Engineer: The target is a bacterial acetolactate synthase, possibly just one domain of it, and the binder is a nanobody.

Target sequence: MIYKVVLIKIDHRATEATRVQGILTDFGCNIKVRLGLHEVSKEFCANDGLVVLEVEGEAALLKQMIDKLNAINYVNAQMIEM

Starting nanobody: QVQLQESGGGLVQAGGSLRLSCAASGSISSFNRVGWYRQAPGKQRELVAVILRTSTVYADSVKGRFTISRDNAKNTVYLQMDSLRPEDTAVYYCNARSAGGGRLSYWGQGTQVTVSS

A model of the two together, with the target as the first chain:
């Protein structure tokens, strides 16, 4: 059994981070589990974070999801198989 | 429950075109994903093209040659297939899928596409 995990790092400078939610909704059929991590800063609630997804499905769909995430400034997404 | 019925398959020469249709018995706008898969003899079923809520995904092997579209008023999904090749020969299946509500997935019966050289 191979697990496919997508890590999404959202930098605090991301001004279009709400587009991440839209992309995840669009590819919701490929997402089995979603976990969001958020670091609270002393000055504000931080806008940066780490989203961890367990994903499944067709490679073309997963590739497009990752490409769309990476097209957002200050967002980095990568898939790890294990 | 939604029923999907494909049509438009047939025999065509390489380089030719076909247009597949998938009629749904209910609203297709309520699904997260609608589209087309295909299965050639002795091979696993593979994604051809799907429409998501805000985007469209194509398999690399068909990109630039196939175009997926939908008509929500007619509850119909279309696959325009141009520049057909013998390797496009397969049974083409319509699929509609929802991420919510128990992750429902519906399949049509399939339509045969045969591309001769």
């Amino acid at each position: 059994m191979i697990y496919k995990v997508v890590l999404i790092k959202i930098d605090h400078r991301a001004t279009e981070a709400t587009r991440v939610q839209g992309i995840l909704t669009d590819f919701g059929c490929n997402i089995k589990v979603r976990l969001g991590l958020h670091e609270v800063s002393k000055e504000f609630c931080a806008n940066d974070g780490l989203v961890v997804l367990e994903v499944e499905g067709e490679a073309a769909l997963l590739k497009q999801m990752i490409d769309k995430l990476n097209a957002i400034n200050y967002v980095n997404a990568q898939m790890i198989e294990m | 429950q939604v029923q999907l019925q494909e049509s438009g398959g047939g025999l065509v020469q390489a380089g030719g075109s076909l247009r597949l249709s998938c009629a749904a018995s209910g609203s297709i706008s309520s699904f997260n994903r609608v589209g087309w898969y295909r299965q050639a003899p002795g091979k696993q079923r593979e994604l051809v093209a799907v429409i998501l809520r805000t985007s469209t995904v194509y398999a690399d092997s068909v990109k630039g040659r196939f175009t997926i579209s939908r008509d929500n008023a007619k509850n119909t999904v279309y696959l325009q297939m141009d520049s057909l090749r013998p390797e496009d020969t397969a049974v083409y299946y319509c699929n509609a899928r929802s991420a919510g509500g128990g992750r429902l997935s519906y399949w049509g019966q399939g339509t045969q596409v045969t591309v001769s050289s």

How does it sit?

Analyst: All structures and outcomes here come from a prediction model, so real binding may differ. Numbering is sequential along each chain.

The binder's CDR2 lies against two helical stretches of the target, T25 to F27 and A60 to Q64, and hydrogen-bonds to D26. From CDR1, N32 touches target C29 and R33 forms a salt bridge with target E58, which framework Y37 and L47 also contact. CDR3's R97 and R103 pair with target E56.

Engineer: What does the binder mutation V50L do?

Analyst: Predicted binding is about unchanged, so the parent sequence stays. The longer CDR2 side chain rests on target L61, which valine only grazes. However, contacts elsewhere are traded: binder R33, for example, gives up target E58 for a hydrogen bond to N30.

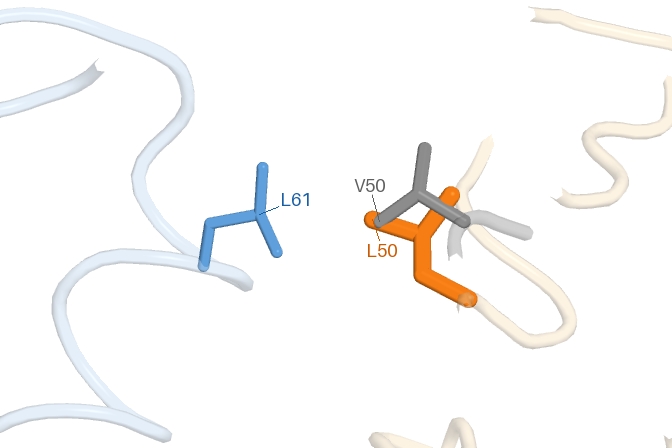
V50L beside target L61, with the old side chain gray, the new one orange and target residues blue. Throughout, dashed lines are the polar contacts of just the one model drawn; a bond that most other predictions lack is treated as absent in the text.

Engineer: And R53H, Y58R, R97N and R103K together?

Analyst: This mutant is predicted to bind more weakly, and the model cannot place it reliably. It replaces both arginines that pair with target E56, a plausible cost, though no mutation is isolated.

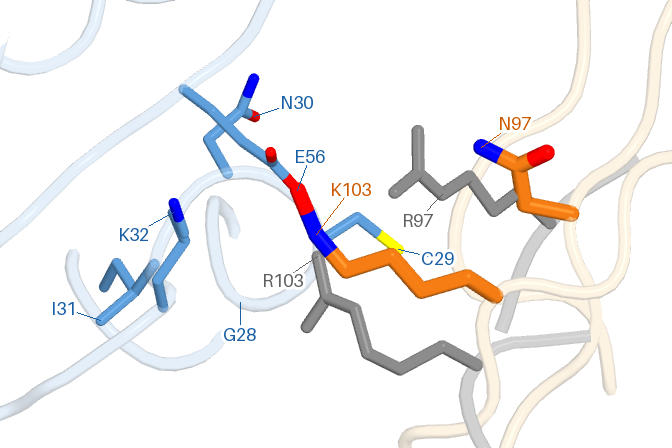
R103K and R97N near target C29, I31 and E56.

Engineer: What about L52W alone?

Analyst: The prediction is weaker binding. In CDR2, leucine lies against target D26 and F27. Tryptophan may be too bulky there, but there is no dependable pose to check.

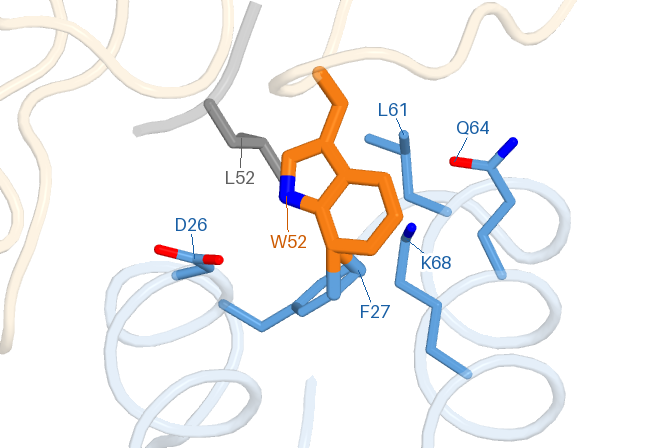
L52W near target D26, F27 and L61.

Engineer: And L52G?

Analyst: It too is predicted to bind more weakly, with an uncertain pose. Glycine removes the side chain that covers target F27. With both extremes faring worse, the site seems to suit a medium-sized hydrophobic residue.

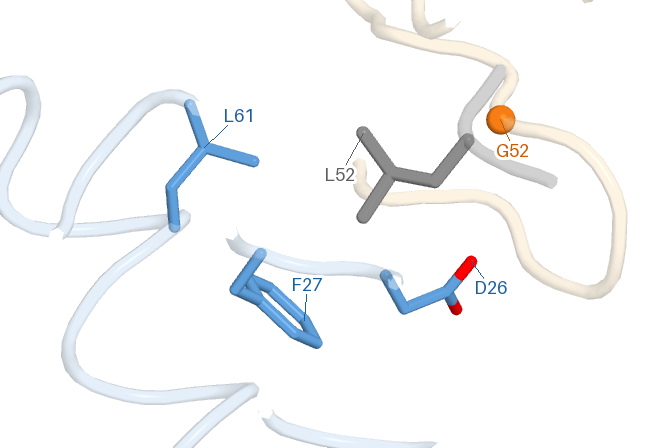
L52G, overlaid on the parent's pose, near target D26, F27 and L61.

Engineer: How do R33G, V57I, Y58L and A99V fare?

Analyst: The combination is expected to bind more weakly, and its placement is unclear. The binder loses the arginine that pairs with target E58 and enlarges V57, which nestles among target F27, A60, L61 and Q64. The cause cannot be singled out.

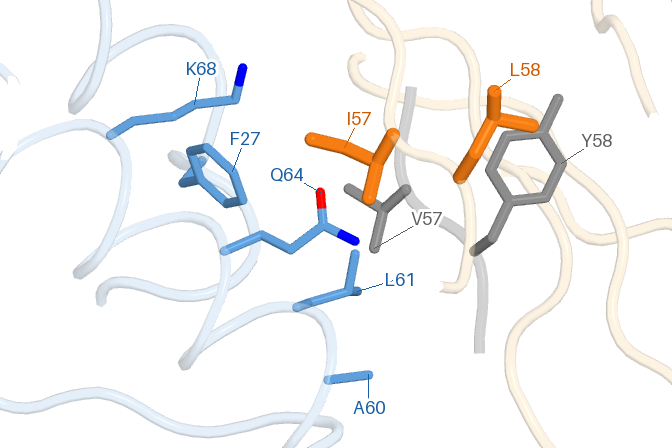
V57I and Y58L near target F27, A60, L61 and Q64.

Engineer: What of N32S, L52S, S98R and R103S?

Analyst: Weaker binding is predicted, without a settled pose. Small serines replace binder residues that contact target F27, C29 and E56, so the losses could be spread across the CDRs.

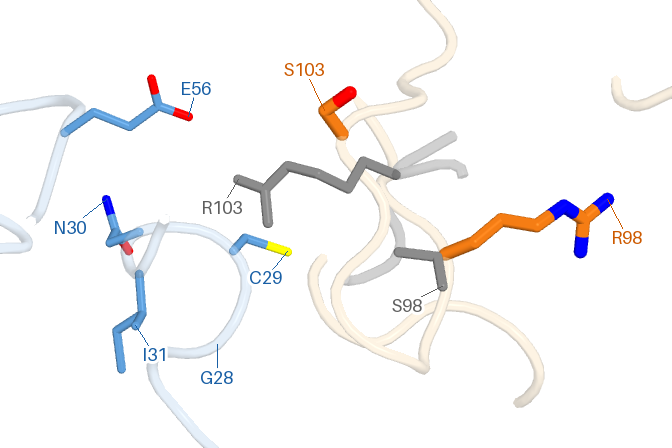
R103S and S98R, overlaid on the parent's pose, near target C29 and E56.

Engineer: And R33L, T56H, V57L and R97F?

Analyst: The model has this mutant binding more weakly and finds no firm placement. Hydrophobic side chains cannot replace the arginines' salt bridges to target E58 and E56, although the CDR2 mutations may also matter.

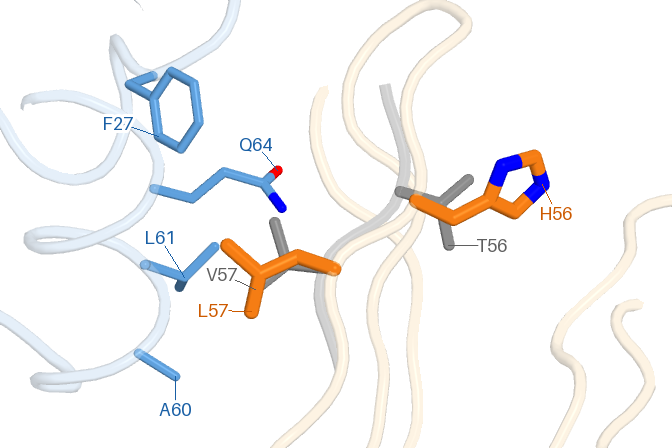
V57L and T56H, overlaid on the parent's pose, near target F27, L61 and Q64.

Engineer: What does T54I do?

Analyst: It is predicted to bind more tightly and becomes the parent sequence. This CDR2 position keeps its backbone hydrogen bond to target D26, while isoleucine trades the threonine's side-chain bond for packing on that aspartate. Binder S55 gains contact with target F27, and binder R53 slips off T25. Nonpolar contact may be worth more here than a hydroxyl bond that competes with water.

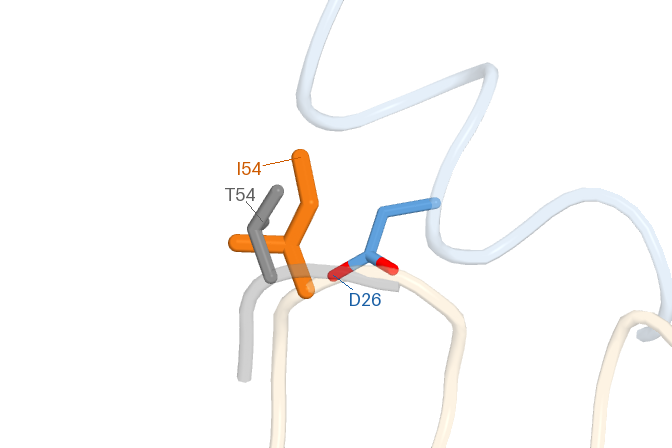
T54I beside target D26.

Engineer: How about R97W?

Analyst: Predicted binding is weaker. In this parent sequence the CDR3 arginine only brushes target C29. Tryptophan presses against it, but binder A99 loses contact with target G28, so the large ring may disturb the loop's fit.

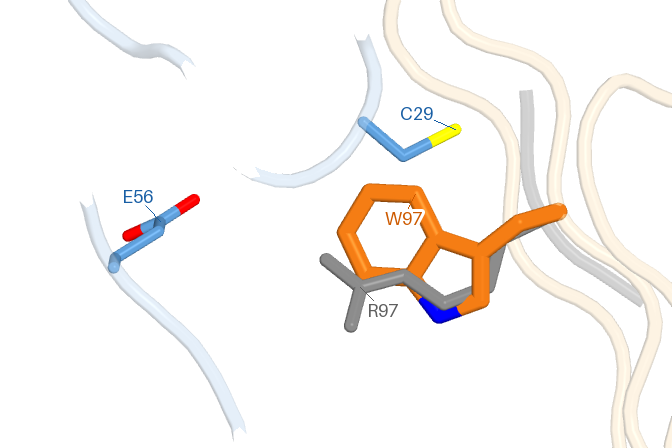
R97W near target C29 and E56.

Engineer: And I54S?

Analyst: Serine is predicted to bind more weakly. It restores a side-chain hydrogen bond to target D26 but sacrifices the packing. Binder V50 and S55 also lose their contacts with target L61 and F27, respectively. Again, a hydroxyl seems the poorer choice.

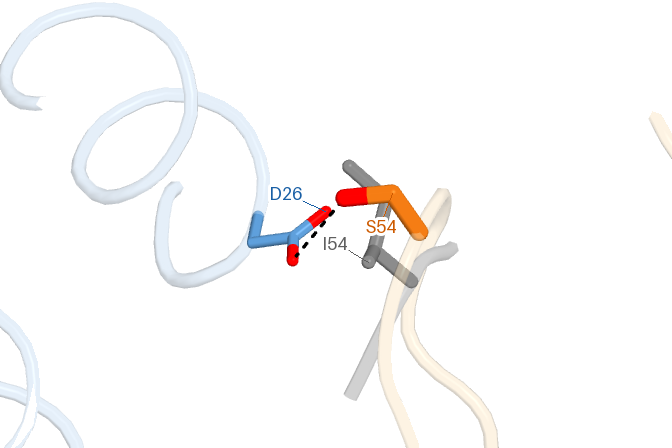
I54S beside target D26.

Engineer: What about I54V?

Analyst: The prediction is essentially level, and isoleucine stays. Valine keeps both the backbone bond and the packing on target D26, suggesting that a smaller branched hydrophobic side chain suffices.

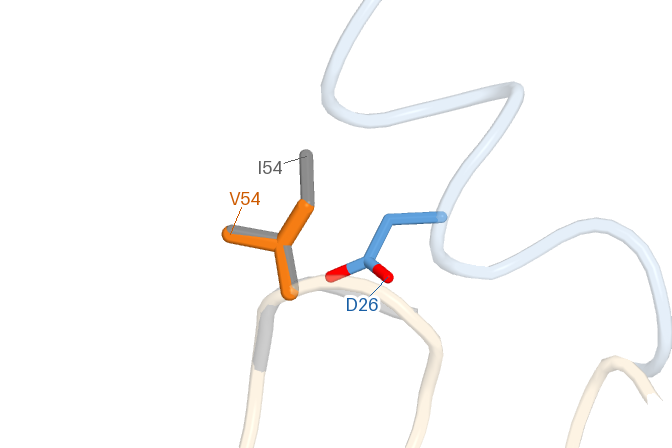
I54V beside target D26.

Engineer: What happens with L52V, I54N, S55N and T56P?

Analyst: This mutant is expected to bind more weakly, with no trustworthy pose. It rewrites much of the CDR2 segment that holds target D26. Shortening the leucine, making position 54 polar or constraining the backbone with proline could each contribute.

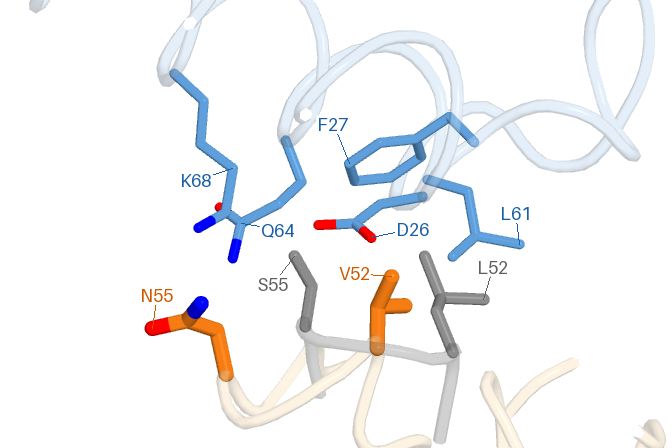
L52V and S55N near target D26, F27 and L61.

Engineer: And I54F, S55I, A99L and R103K?

Analyst: Far weaker binding is predicted, and the pose is unresolved. Binder S55 loses the hydroxyl that bonds to target D26. Larger residues at binder positions 54 and 99 might also crowd target D26 and G28.

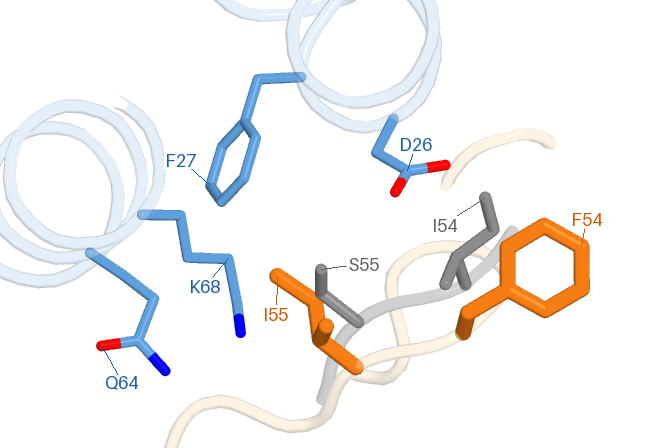
S55I and I54F near target D26 and F27.

Engineer: How about L52F, S55Y, T56M and R103I?

Analyst: The mutant is predicted to bind much more weakly and cannot be placed with confidence. Aromatic rings may overfill the space beside target D26 and F27. Both large drops involve replacing binder S55 and R103, but neither mutant isolates them.

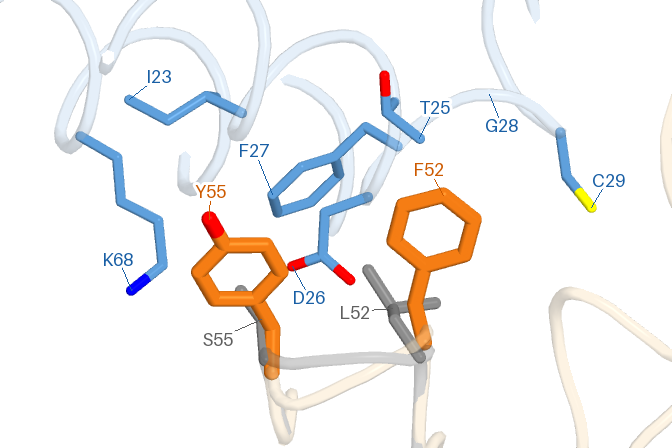
S55Y and L52F, overlaid on the parent's pose, near target D26 and F27.

Engineer: What does R53I do?

Analyst: Tighter binding is predicted, making this the parent sequence. Arginine offers only a backbone hydrogen bond to target D26, whereas isoleucine keeps it and lies against both T25 and D26. That packing apparently outweighs the contacts lost between binder S55 and target F27, and binder V57 and target Q64.

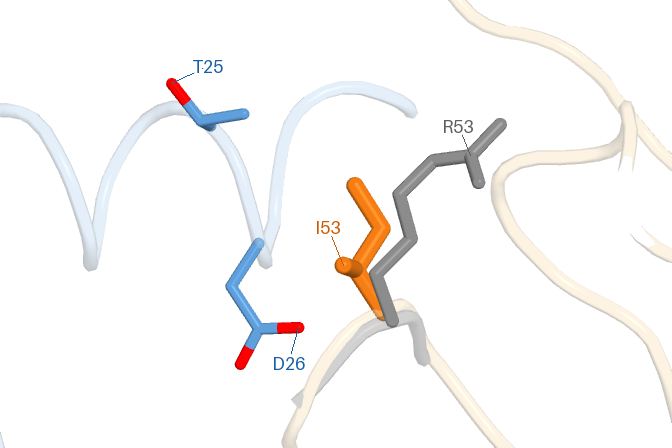
R53I beside target T25 and D26.

Engineer: And R33Q, T56I, R97K and G101E?

Analyst: Together they are predicted to bind more tightly, and all are carried forward. Binder position 33 exchanges its salt bridge to target E58 and contact with L61 for packing on C29 and a hydrogen bond to N30. Binder positions 56 and 97 still only skim the target, and 101 makes no lasting contact. Glutamine is the visible change, but it cannot be credited alone.

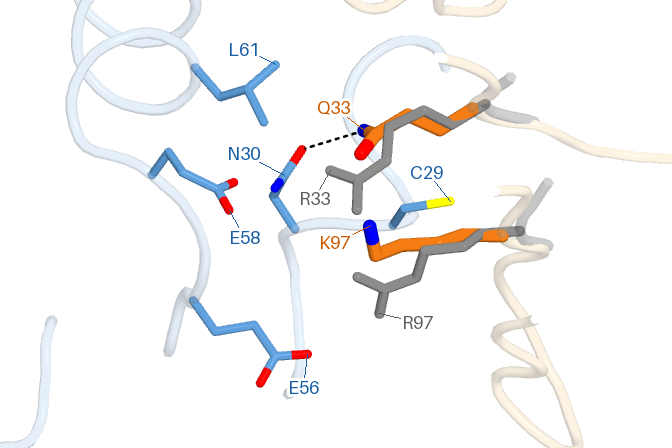
R33Q and R97K near target C29, N30, E56 and E58.

Engineer: What about R103A?

Analyst: It is predicted to bind more weakly. In this parent sequence the arginine forms a salt bridge with target E56 and hydrogen-bonds to the backbone of C29 and I31. Alanine keeps none of these, which probably explains the drop.

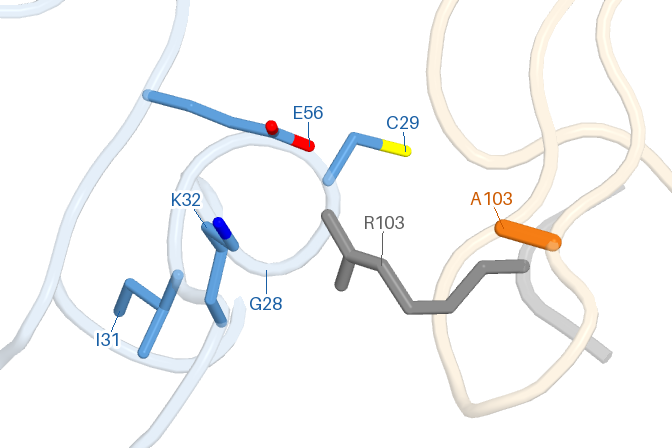
R103A near target C29, I31 and E56.

Engineer: Which design is best overall?

Analyst: The one carrying R33Q, R53I, T54I, T56I, R97K and G101E. It is predicted to bind far more tightly than the start, with moderate confidence in its interface.

Final nanobody: QVQLQESGGGLVQAGGSLRLSCAASGSISSFNQVGWYRQAPGKQRELVAVILIISIVYADSVKGRFTISRDNAKNTVYLQMDSLRPEDTAVYYCNAKSAGEGRLSYWGQGTQVTVSS

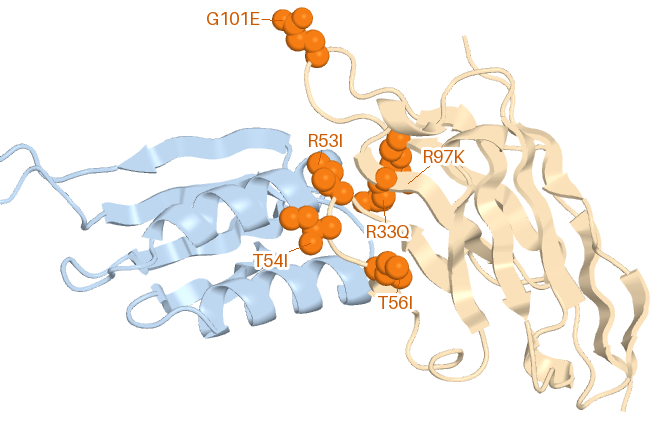
The final complex, with the target pale blue, the binder pale orange and mutated side chains as orange spheres.

Engineer: So what does this target want from a binder?

Analyst: The predictions favor a CDR2 that holds target D26 through backbone hydrogen bonds and the S55 hydroxyl, with branched hydrophobic residues alongside: isoleucine at 53, and isoleucine or valine at 54. Binder L52 covers target F27 and joins L47, V50 and V57 around target L61.

On the polar side, they favor binder R103 reaching target E56 and the nearby backbone. Binder Y37 bonds to target E58, and binder Q33 to target N30, though neither is tested alone.

On the binder, the predictions argue against glycine or tryptophan at 52, serine or threonine at 54, tryptophan at 97 and alanine at 103. Replacing S55 with something bulky also looks risky, although that evidence comes only from combined mutations.